Target: DUF3562 domain-containing protein from Streptomyces: MHGHKAPEETERDAVLTVAERLKAVYAGRCAPEEIDAAVATAYAALRDRPVRAFIPVLVERRVRRMLKGPAN

Starting antibody Fv, with VH and VL each numbered sequentially: VH: QVQLVQSGAEVKKPGSSVKVSCKASGGSFSVHAISWVRQAPGQGLEYLGWISPILGKTKYNEKFKGRVTITADKSTSTAYMELSSLRSEDTAVYYCARDSGQIPSFDGLIYWGQGTMVTVSS VL: DVVMTQSPLSLPVTLGQPASISCRSSQSLVLDNGKNLLYWFQQRPGQSPRRLIYKASNRDSGVPDRFSGSGSGTDFTLKISRVEAEDVGVYYCMQGLEWPYTFGQGTKLEIK

Predicted complex (target, then binder):
């Protein structure tokens, strides 16, 4: 059947959705483009991961760690 | 060391299009946003747009009303900016620039290409 | 769009003396956590712009410590403690808060 997205395109769309949600979470603490940059970096760091099903979750987790929770 | 090398100067007629290339070396091309900024002779700087190659995401300054198209080719580490329907006021030096690469970072334009002069004249 | 206004537009300075450039934005550039999305660039004659200062007060690597940035909200200043011949050029501020990112009109620094 035609009409479904390629696995890579579906994965990237899910990562972009994570990015939009993180922009809302970090509103007032990060500019939107800072979030896009962090997401791009986290996504690239996972490029060689053999199991791809959890990439969006792992990207979000990595970005939250990069942006650090509350600073002392 | 990050280097951004741009294509050479162009002379164009009104109504035509120009496509400027920006080849990146040093570091991870697809991770960093590539921005395009122009400077008319004797004038200040104006932001055109940017692309994130890994995210496949672009953003454009609406001042240009869809005349700007920014693309990237990961296999050659090259970004492109195409400006269509050229007018004499589009005469400028066009720069590509890249962010710092530090996380969290999309905080400005730290690495700049050498600039490409585009002259639009009849 | 956020309007960035620089003053002065022309700045003749005696070699070895301090210089100060003002940049004002039409809206606040400070985030809730105190971060100011304001950047300073230097463009020497015939060269591409070079970033000097990011997020109002942080010097980029390789930028001499005679350059410093300060300010918050809508009012920002770039200072050069002792002007050297190599500092000749045009200085621009830029805001990175709201797309499209916008630059000040530039301040031309010259040795008098």
């Amino acid at each position: 059947m035609h009409g479904h997205k390629a696995p890579e395109e579906t994965e990237r769309d899910a990562v972009l959705t994570v990015a939009e949600r993180l922009k809302a979470v970090y509103a007032g603490r990060c500019a939107p483009e800072e979030i896009d940059a962090a997401v791009a970096t986290a996504y690239a760091a996972l490029r060689d991961r053999p199991v791809r099903a959890f990439i969006p979750v792992l990207v979000e987790r990595r970005v939250r760690r990069m942006l650090k929770g509350p600073a002392n | 060391q990050v280097q951004l090398v741009q294509s050479g100067a162009e002379v164009k007629k009104p109504g035509s299009s120009v496509k400027v290339s920006c080849k990146a070396s040093g570091g991870s091309f697809s991770v960093h946003a590539i921005s395009w900024v122009r400077q008319a002779p004797g004038q200040g700087l104006e932001y055109l747009g940017w692309i994130s190659p890994i995210l496949g995401k672009t953003k454009y300054n609406e001042k240009f009303k869809g005349r700007v198209t920014i693309t990237a080719d990961k296999s050659t580490s090259t970004a492109y900016m195409e400006l269509s329907s050229l007018r004499s006021e589009d005469t400028a030096v066009y720069y590509c620039a890249r962010d710092s690469g530090q996380i969290p970072s999309f905080d400005g334009l730290i690495y700049w290409g050498q600039g490409t002069m585009v002259t639009v004249s009849s | 769009d956020v309007v960035m206004t620089q003053s002065p537009l022309s700045l003749p300075v005696t070699l070895g003396q301090p210089a100060s450039i003002s940049c004002r934005s039409s809206q606040s550039l400070v985030l809730d956590n105190g971060k100011n999305l304001l950047y300073w660039f230097q463009q020497r004659p015939g060269q591409s712009p070079r970033r000097l200062i990011y997020k109002a007060s942080n010097r980029d690597s390789g930028v001499p410590d005679r350059f410093s940035g300060s300010g918050s909200g809508t009012d920002f200043t770039l200072k050069i403690s002792r002007v050297e011949a190599e500092d000749v050029g045009v200085y621009y501020c830029m805001q990175g808060l709201e797309w499209p990112y916008t630059f000040g009109q530039g301040t031309k620094l010259e040795i008098k």

All structures and binding changes here come from a computational model, and none is measured.

## Round 1: VH 57 and 106

Do aspartate in place of VH Lys57 and lysine in place of VH Phe106 weaken or strengthen binding?

Prediction: They weaken it greatly, and the starting design stays.

Lys57, in CDR-H2, forms salt bridges with target Glu20 and Asp36, while Phe106, in CDR-H3, rests against target Glu33 and Glu34. The variant cannot be placed reliably on the target. Repulsion between Asp57 and the former salt-bridge partners is a plausible cause, but this round does not separate the mutations.

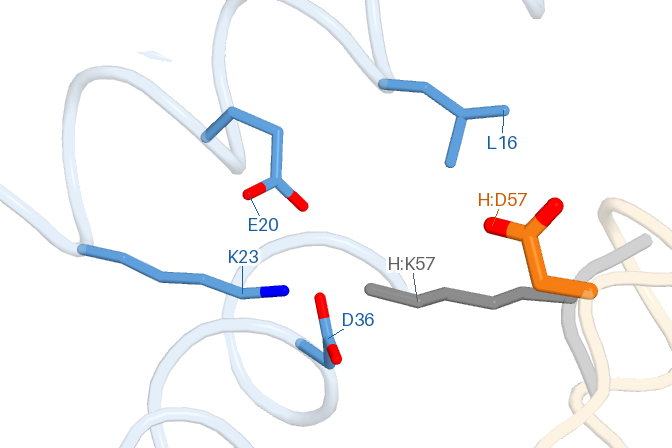
Aspartate in place of VH Lys57, overlaid on the earlier pose, with the old side chain gray, the new one orange and target Leu16, Glu20, Lys23 and Asp36 blue. Only one of the repeated predictions is pictured each time, with dashes for its possible hydrogen bonds; some don't hold up in repeat predictions, and the text doesn't count them.

## Round 2: VH 55

What is your call on methionine in place of VH Leu55: keep, cut, or indifferent?

Prediction: Cut; binding worsens relative to the starting design.

This CDR-H2 leucine sits against target Leu16, Asp36 and Ala40. Methionine reaches Val15 and Tyr43 but leaves Asp36. Nearby, VH Lys57 loses its packing against Asp36 and VH Lys59 its salt bridge with target Glu33. The longer, more flexible side chain may shift the loop at a cost that outweighs its new contacts.

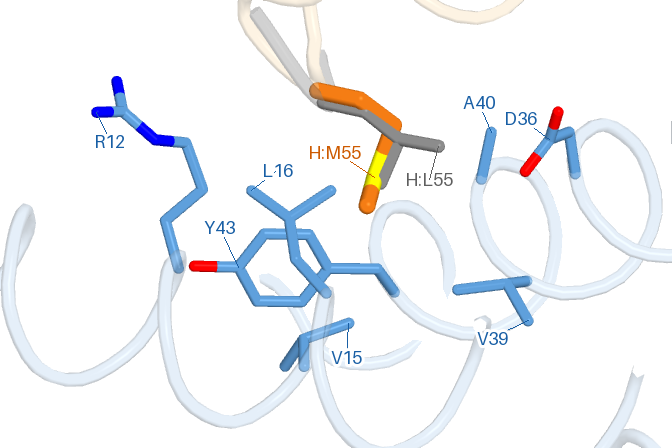
Methionine in place of VH Leu55, with target Val15, Leu16, Asp36, Ala40 and Tyr43.

## Round 3: VH 30

Can you tell me whether aspartate in place of VH Ser30 improves or worsens binding?

Prediction: It improves it, making this the best design so far.

Ser30, in CDR-H1, has no lasting contact with the target. Aspartate forms a salt bridge with Arg47 in a target loop. The gain probably comes from giving an unused position a complementary charge without sacrificing an existing contact.

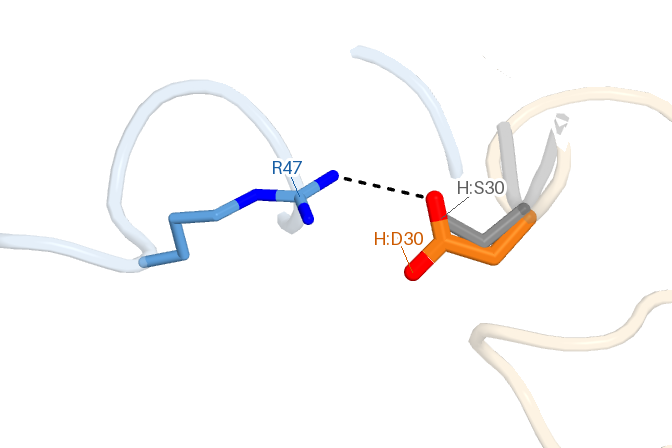
Aspartate in place of VH Ser30, with target Arg47.

## Round 4: VL 31

Up, down, or flat: binding with isoleucine in place of VL Leu31?

Prediction: Down sharply, so leucine stays.

Leu31, in CDR-L1, lies against target Cys30. Isoleucine only grazes the target loop of Gly28, Arg29 and Cys30. The two side chains are equally large and similarly hydrophobic, so shape is the likely issue: isoleucine branches closer to the backbone and may fit this loop less snugly.

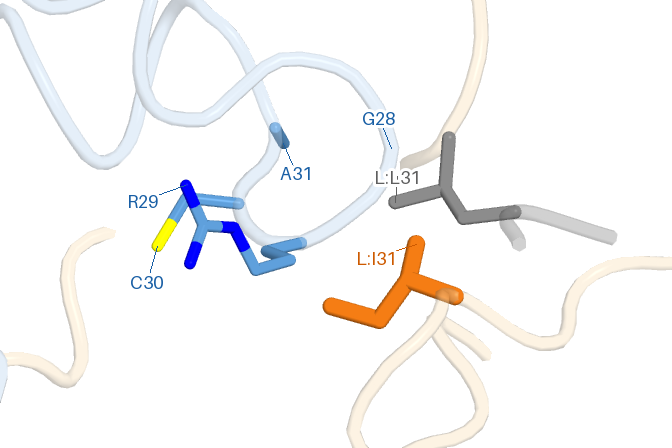
Isoleucine in place of VL Leu31, with target Gly28, Arg29, Cys30 and Ala31.

## Round 5: VH 106 and VL 32

Would you expect leucine in place of VH Phe106, with serine in place of VL Asp32, to destabilise the complex?

Prediction: Yes, it is likely destabilised, and the pair is dropped.

Leu106 retains phenylalanine's contacts with target Glu34 and Ala37 and adds Ala38. In CDR-L1, Ser32 keeps the backbone hydrogen bond to target Gly28 and trades packing there for further hydrogen bonding. These contacts do not explain the loss, and neither mutation can be singled out.

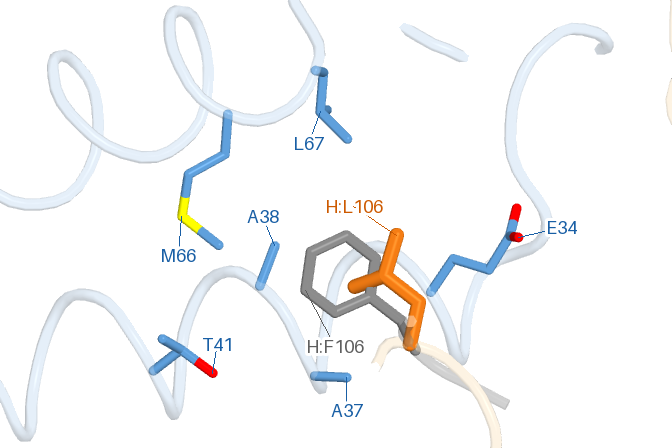
Leucine in place of VH Phe106, with target Glu34, Ala37 and Ala38.

## Round 6: VL 31

What is your verdict on proline in place of VL Leu31: a help, a hindrance, or neither?

Prediction: A major hindrance to binding, and it is not kept.

Proline gives up leucine's contact with target Cys30 and merely brushes Gly28. VH Lys74, in the framework, also ends up near the similarly charged target Arg12. Proline's short ring probably cannot fill the space leucine occupies, and it may distort the CDR-L1 backbone.

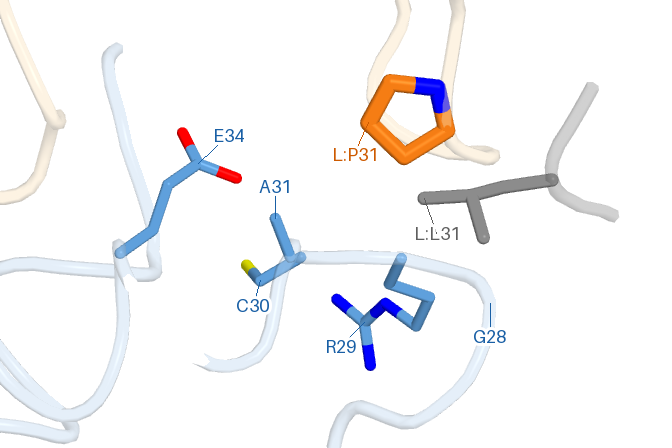
Proline in place of VL Leu31, with target Gly28, Arg29, Cys30, Ala31 and Glu34.

## Round 7: VL 37

Does methionine in place of VL Leu37 weaken or strengthen binding?

Prediction: It strengthens it, and joins VH Asp30 in the best design so far.

Leu37, in CDR-L1, hardly reaches target Ala31. Methionine settles against both Ala31 and Glu34, where the target loop runs into a helix. Its longer, unbranched side chain appears to close a gap that leucine leaves open.

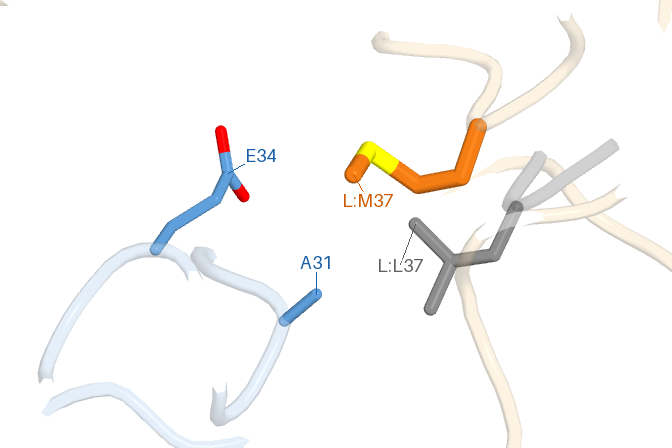
Methionine in place of VL Leu37, with target Ala31 and Glu34.

## Round 8: VH 50 and VL 96

Keep, cut, or indifferent: tyrosine in place of VH Trp50, with phenylalanine in place of VL Gly96?

Prediction: Indifferent; binding is about flat, and neither is carried forward.

Tyr50, in CDR-H2, preserves tryptophan's packing against target Glu33 and adds a hydrogen bond to it. In CDR-L3, Gly96 skims target Ala31, whereas phenylalanine presses on Glu33. Meanwhile, packing is lost between VH Lys57 and target Asp36, and between VL Leu31 and target Gly28. Gains and losses may cancel.

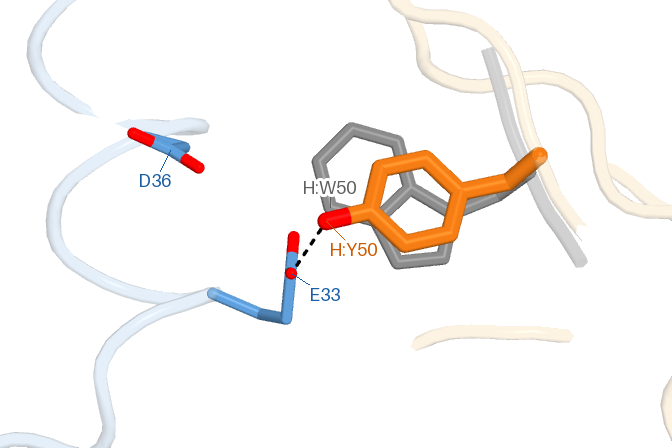
Tyrosine in place of VH Trp50, with target Glu33 and Asp36.

## Round 9: VH 106

Can you tell me whether lysine in place of VH Phe106 improves or worsens binding?

Prediction: Neither; it looks neutral, and phenylalanine stays.

In the best design so far, Phe106 touches target Glu34, Ala37, Ala38 and Leu67. Lysine holds none of these contacts, although VH Pro104 now meets Ala38 and may compensate. This tolerance points to Asp57 as the likelier problem in round 1, though the surrounding design has since changed.

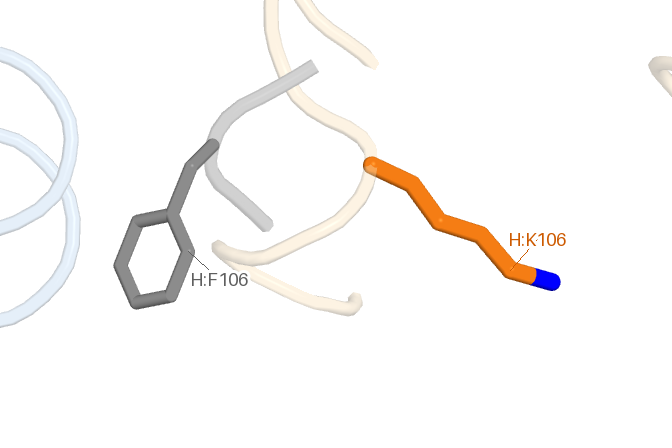
Lysine in place of VH Phe106, with the old binder overlaid on the new pose and no target residue close enough to draw.

## Round 10: VH 55 and VL 31

Up, down, or flat: binding with phenylalanine in place of both VH Leu55 and VL Leu31?

Prediction: Far down, so both leucines remain.

Leu55 fits against target Leu16 and Ala40, and Leu31 against target Gly28 and Cys30. The model finds no dependable arrangement for the variant, so its contacts are unknown. An aromatic ring may be too bulky for either site, or for both.

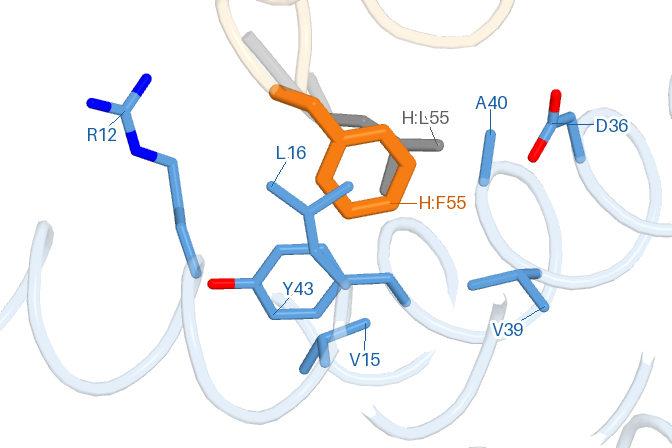
Phenylalanine in place of VH Leu55, with target Leu16, Val39, Ala40 and Tyr43.

## Round 11: VH 106

Would you expect tyrosine in place of VH Phe106 to destabilise the complex?

Prediction: No, stability likely stays about the same, and the mutation is not adopted.

Tyrosine keeps target Glu34 and picks up Glu33, but leaves Ala37, Ala38 and Leu67. VH Ile103 takes over the alanines, and VH Pro104 meets Leu67. As in round 9, neighbours in CDR-H3 seem able to make up for the change.

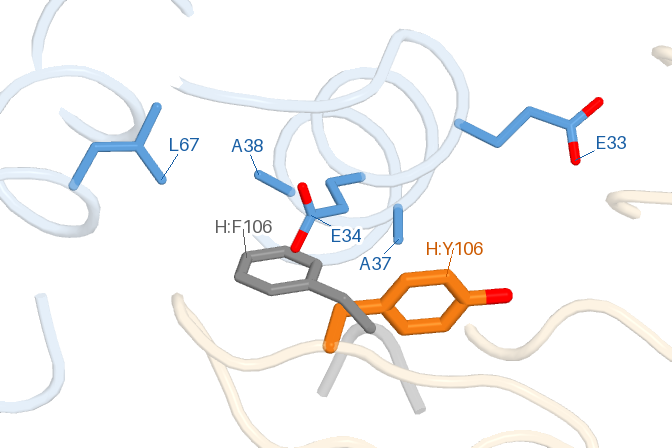
Tyrosine in place of VH Phe106, with target Glu33, Glu34, Ala37, Ala38 and Leu67.

## Round 12: VH 103 and VL 35

Could you give me your verdict on threonine in place of VH Ile103, with histidine in place of VL Lys35: a help, a hindrance, or neither?

Prediction: A hindrance to binding, so both are discarded.

Ile103, in CDR-H3, leans on target Thr41, and Lys35, in CDR-L1, forms a salt bridge with target Glu34. Neither replacement makes a consistent contact. Threonine is smaller and more polar than isoleucine, and histidine is shorter than lysine and mostly uncharged, so either could account for the loss.

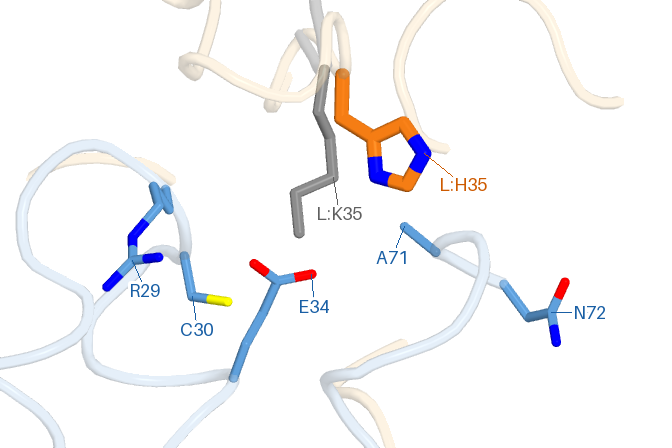
Histidine in place of VL Lys35, with target Arg29, Cys30 and Glu34.

## Round 13: VH 55 and VL 31

Do phenylalanine in place of VH Leu55 and glutamine in place of VL Leu31 weaken or strengthen binding?

Prediction: They weaken it severely, and the best design so far is unchanged.

No trustworthy structure emerges to show what becomes of the leucines' contacts with target Leu16, Ala40, Gly28 and Cys30. Phe55 is shared with round 10, which makes it a suspect. However, other mutations at VL 31 are very damaging alone, so the polar glutamine could also be responsible.

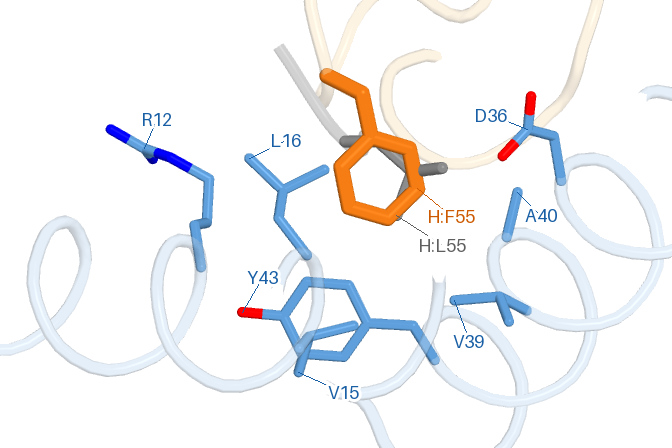
Phenylalanine in place of VH Leu55, with target Arg12, Val15, Leu16, Asp36 and Ala40.

## Round 14: VL 32 and 101

What is your call on serine in place of VL Asp32, with histidine in place of VL Tyr101: keep, cut, or indifferent?

Prediction: Keep; binding improves, and both enter the best design so far.

Ser32 again swaps packing for extra hydrogen bonding to the backbone of target Gly28. His101, in CDR-L3, stays against target Glu33 but lacks tyrosine's hydrogen bond, and VL Met37 loses touch with target Ala31. Serine's new bond, or removing a negative charge near an acidic surface, may help. Yet Ser32 is also part of the losing pair in round 5, so the credit belongs to the combination.

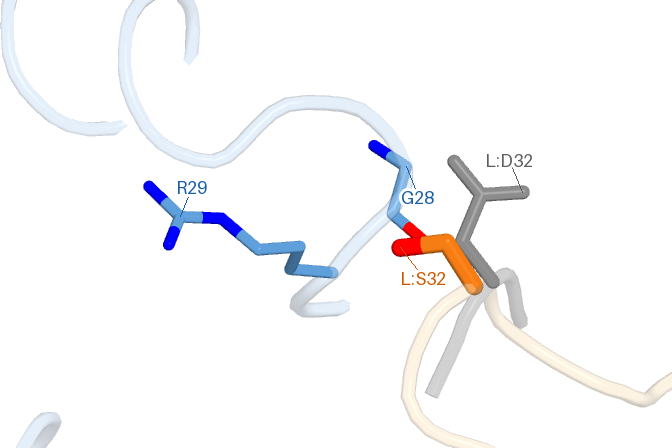
Serine in place of VL Asp32, with target Gly28 and Arg29.

## Round 15: VL 98

Can you tell me whether glutamine in place of VL Glu98 improves or worsens binding?

Prediction: Neither; it appears neutral, so glutamate stays.

This CDR-L3 position makes no persistent contact with either side chain. Its charge is probably too far from the target to matter much.

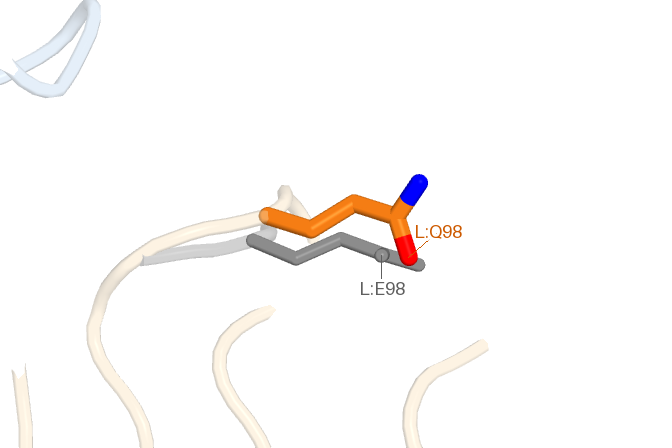
Glutamine in place of VL Glu98, with no target residue near enough to show.

## Round 16: VH 52 and 57

Up, down, or flat: binding with isoleucine in place of VH Ser52 and leucine in place of VH Lys57?

Prediction: Up, and both mutations are kept.

In CDR-H2, Ser52 scarcely meets target Ala40, while isoleucine lies against target Asp36. Leu57 gives up lysine's salt bridges with target Glu20 and Asp36, but keeps packing against Asp36, reaches Leu16 and removes a positive charge beside target Lys23. VH Leu55 also gains a backbone hydrogen bond to target Arg12. Better packing and less repulsion may outweigh the lost salt bridges, though each mutation's share is unknown.

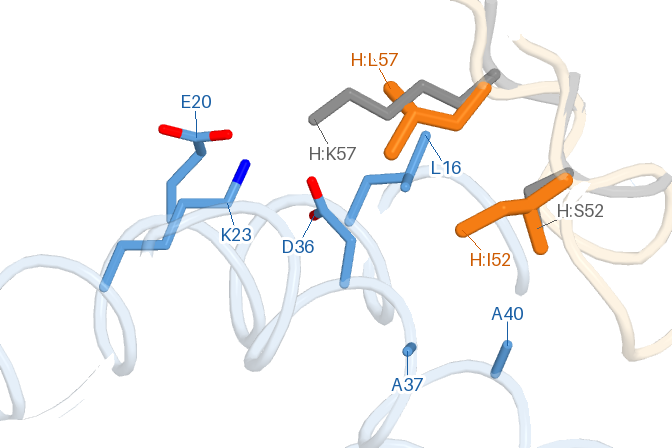
Isoleucine in place of VH Ser52 and leucine in place of VH Lys57, with target Leu16, Glu20, Lys23, Asp36 and Ala40.

## The resulting design

The best design overall comes from round 16 and carries VH Asp30, Ile52 and Leu57 with VL Ser32, Met37 and His101. It is predicted to bind far better than the starting design, and its interface is modelled with confidence.

Final sequence: VH: QVQLVQSGAEVKKPGSSVKVSCKASGGSFDVHAISWVRQAPGQGLEYLGWIIPILGLTKYNEKFKGRVTITADKSTSTAYMELSSLRSEDTAVYYCARDSGQIPSFDGLIYWGQGTMVTVSS VL: DVVMTQSPLSLPVTLGQPASISCRSSQSLVLSNGKNMLYWFQQRPGQSPRRLIYKASNRDSGVPDRFSGSGSGTDFTLKISRVEAEDVGVYYCMQGLEWPHTFGQGTKLEIK

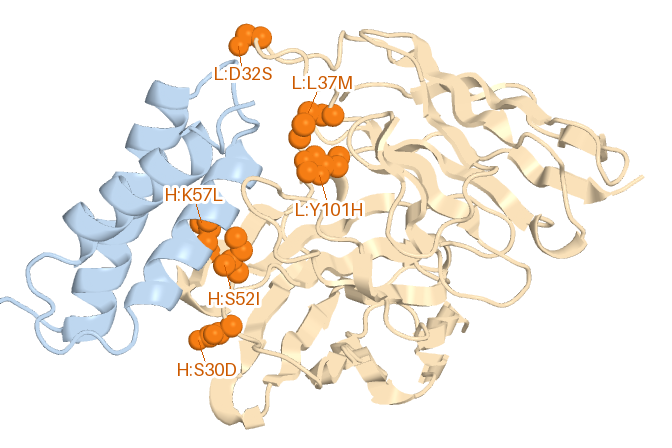
The whole final complex, with the target pale blue, the binder pale orange and side chains that differ from the start as orange spheres.

## What does this target want from a binder?

The predictions favor hydrophobic CDR-H2 side chains against the target's helices. VH Trp50, Ile52, Ile54, Leu55 and Leu57 cover target Leu16 and the helical face from Glu33 to Ala44, helped by VH Val31 in CDR-H1. They also favor complementary charges, with VH Asp30 facing target Arg47, and VL Lys35 and Lys55 facing target Glu34.

Along the target stretch from Gly28 to Glu34, the preferred set is leucine at VL 31, the longer reach of methionine at VL 37, and a hydrogen-bonding serine at VL 32 paired with histidine at VL 101. VH 106 tolerates tyrosine or lysine, and VL 98 tolerates glutamine.

The predictions argue against replacing VL Leu31, even with isoleucine, or VH Leu55. Less certainly, because the evidence comes from paired mutations, they disfavor an acidic residue at VH 57, leucine at VH 106, and giving up VH Ile103 and VL Lys35 together.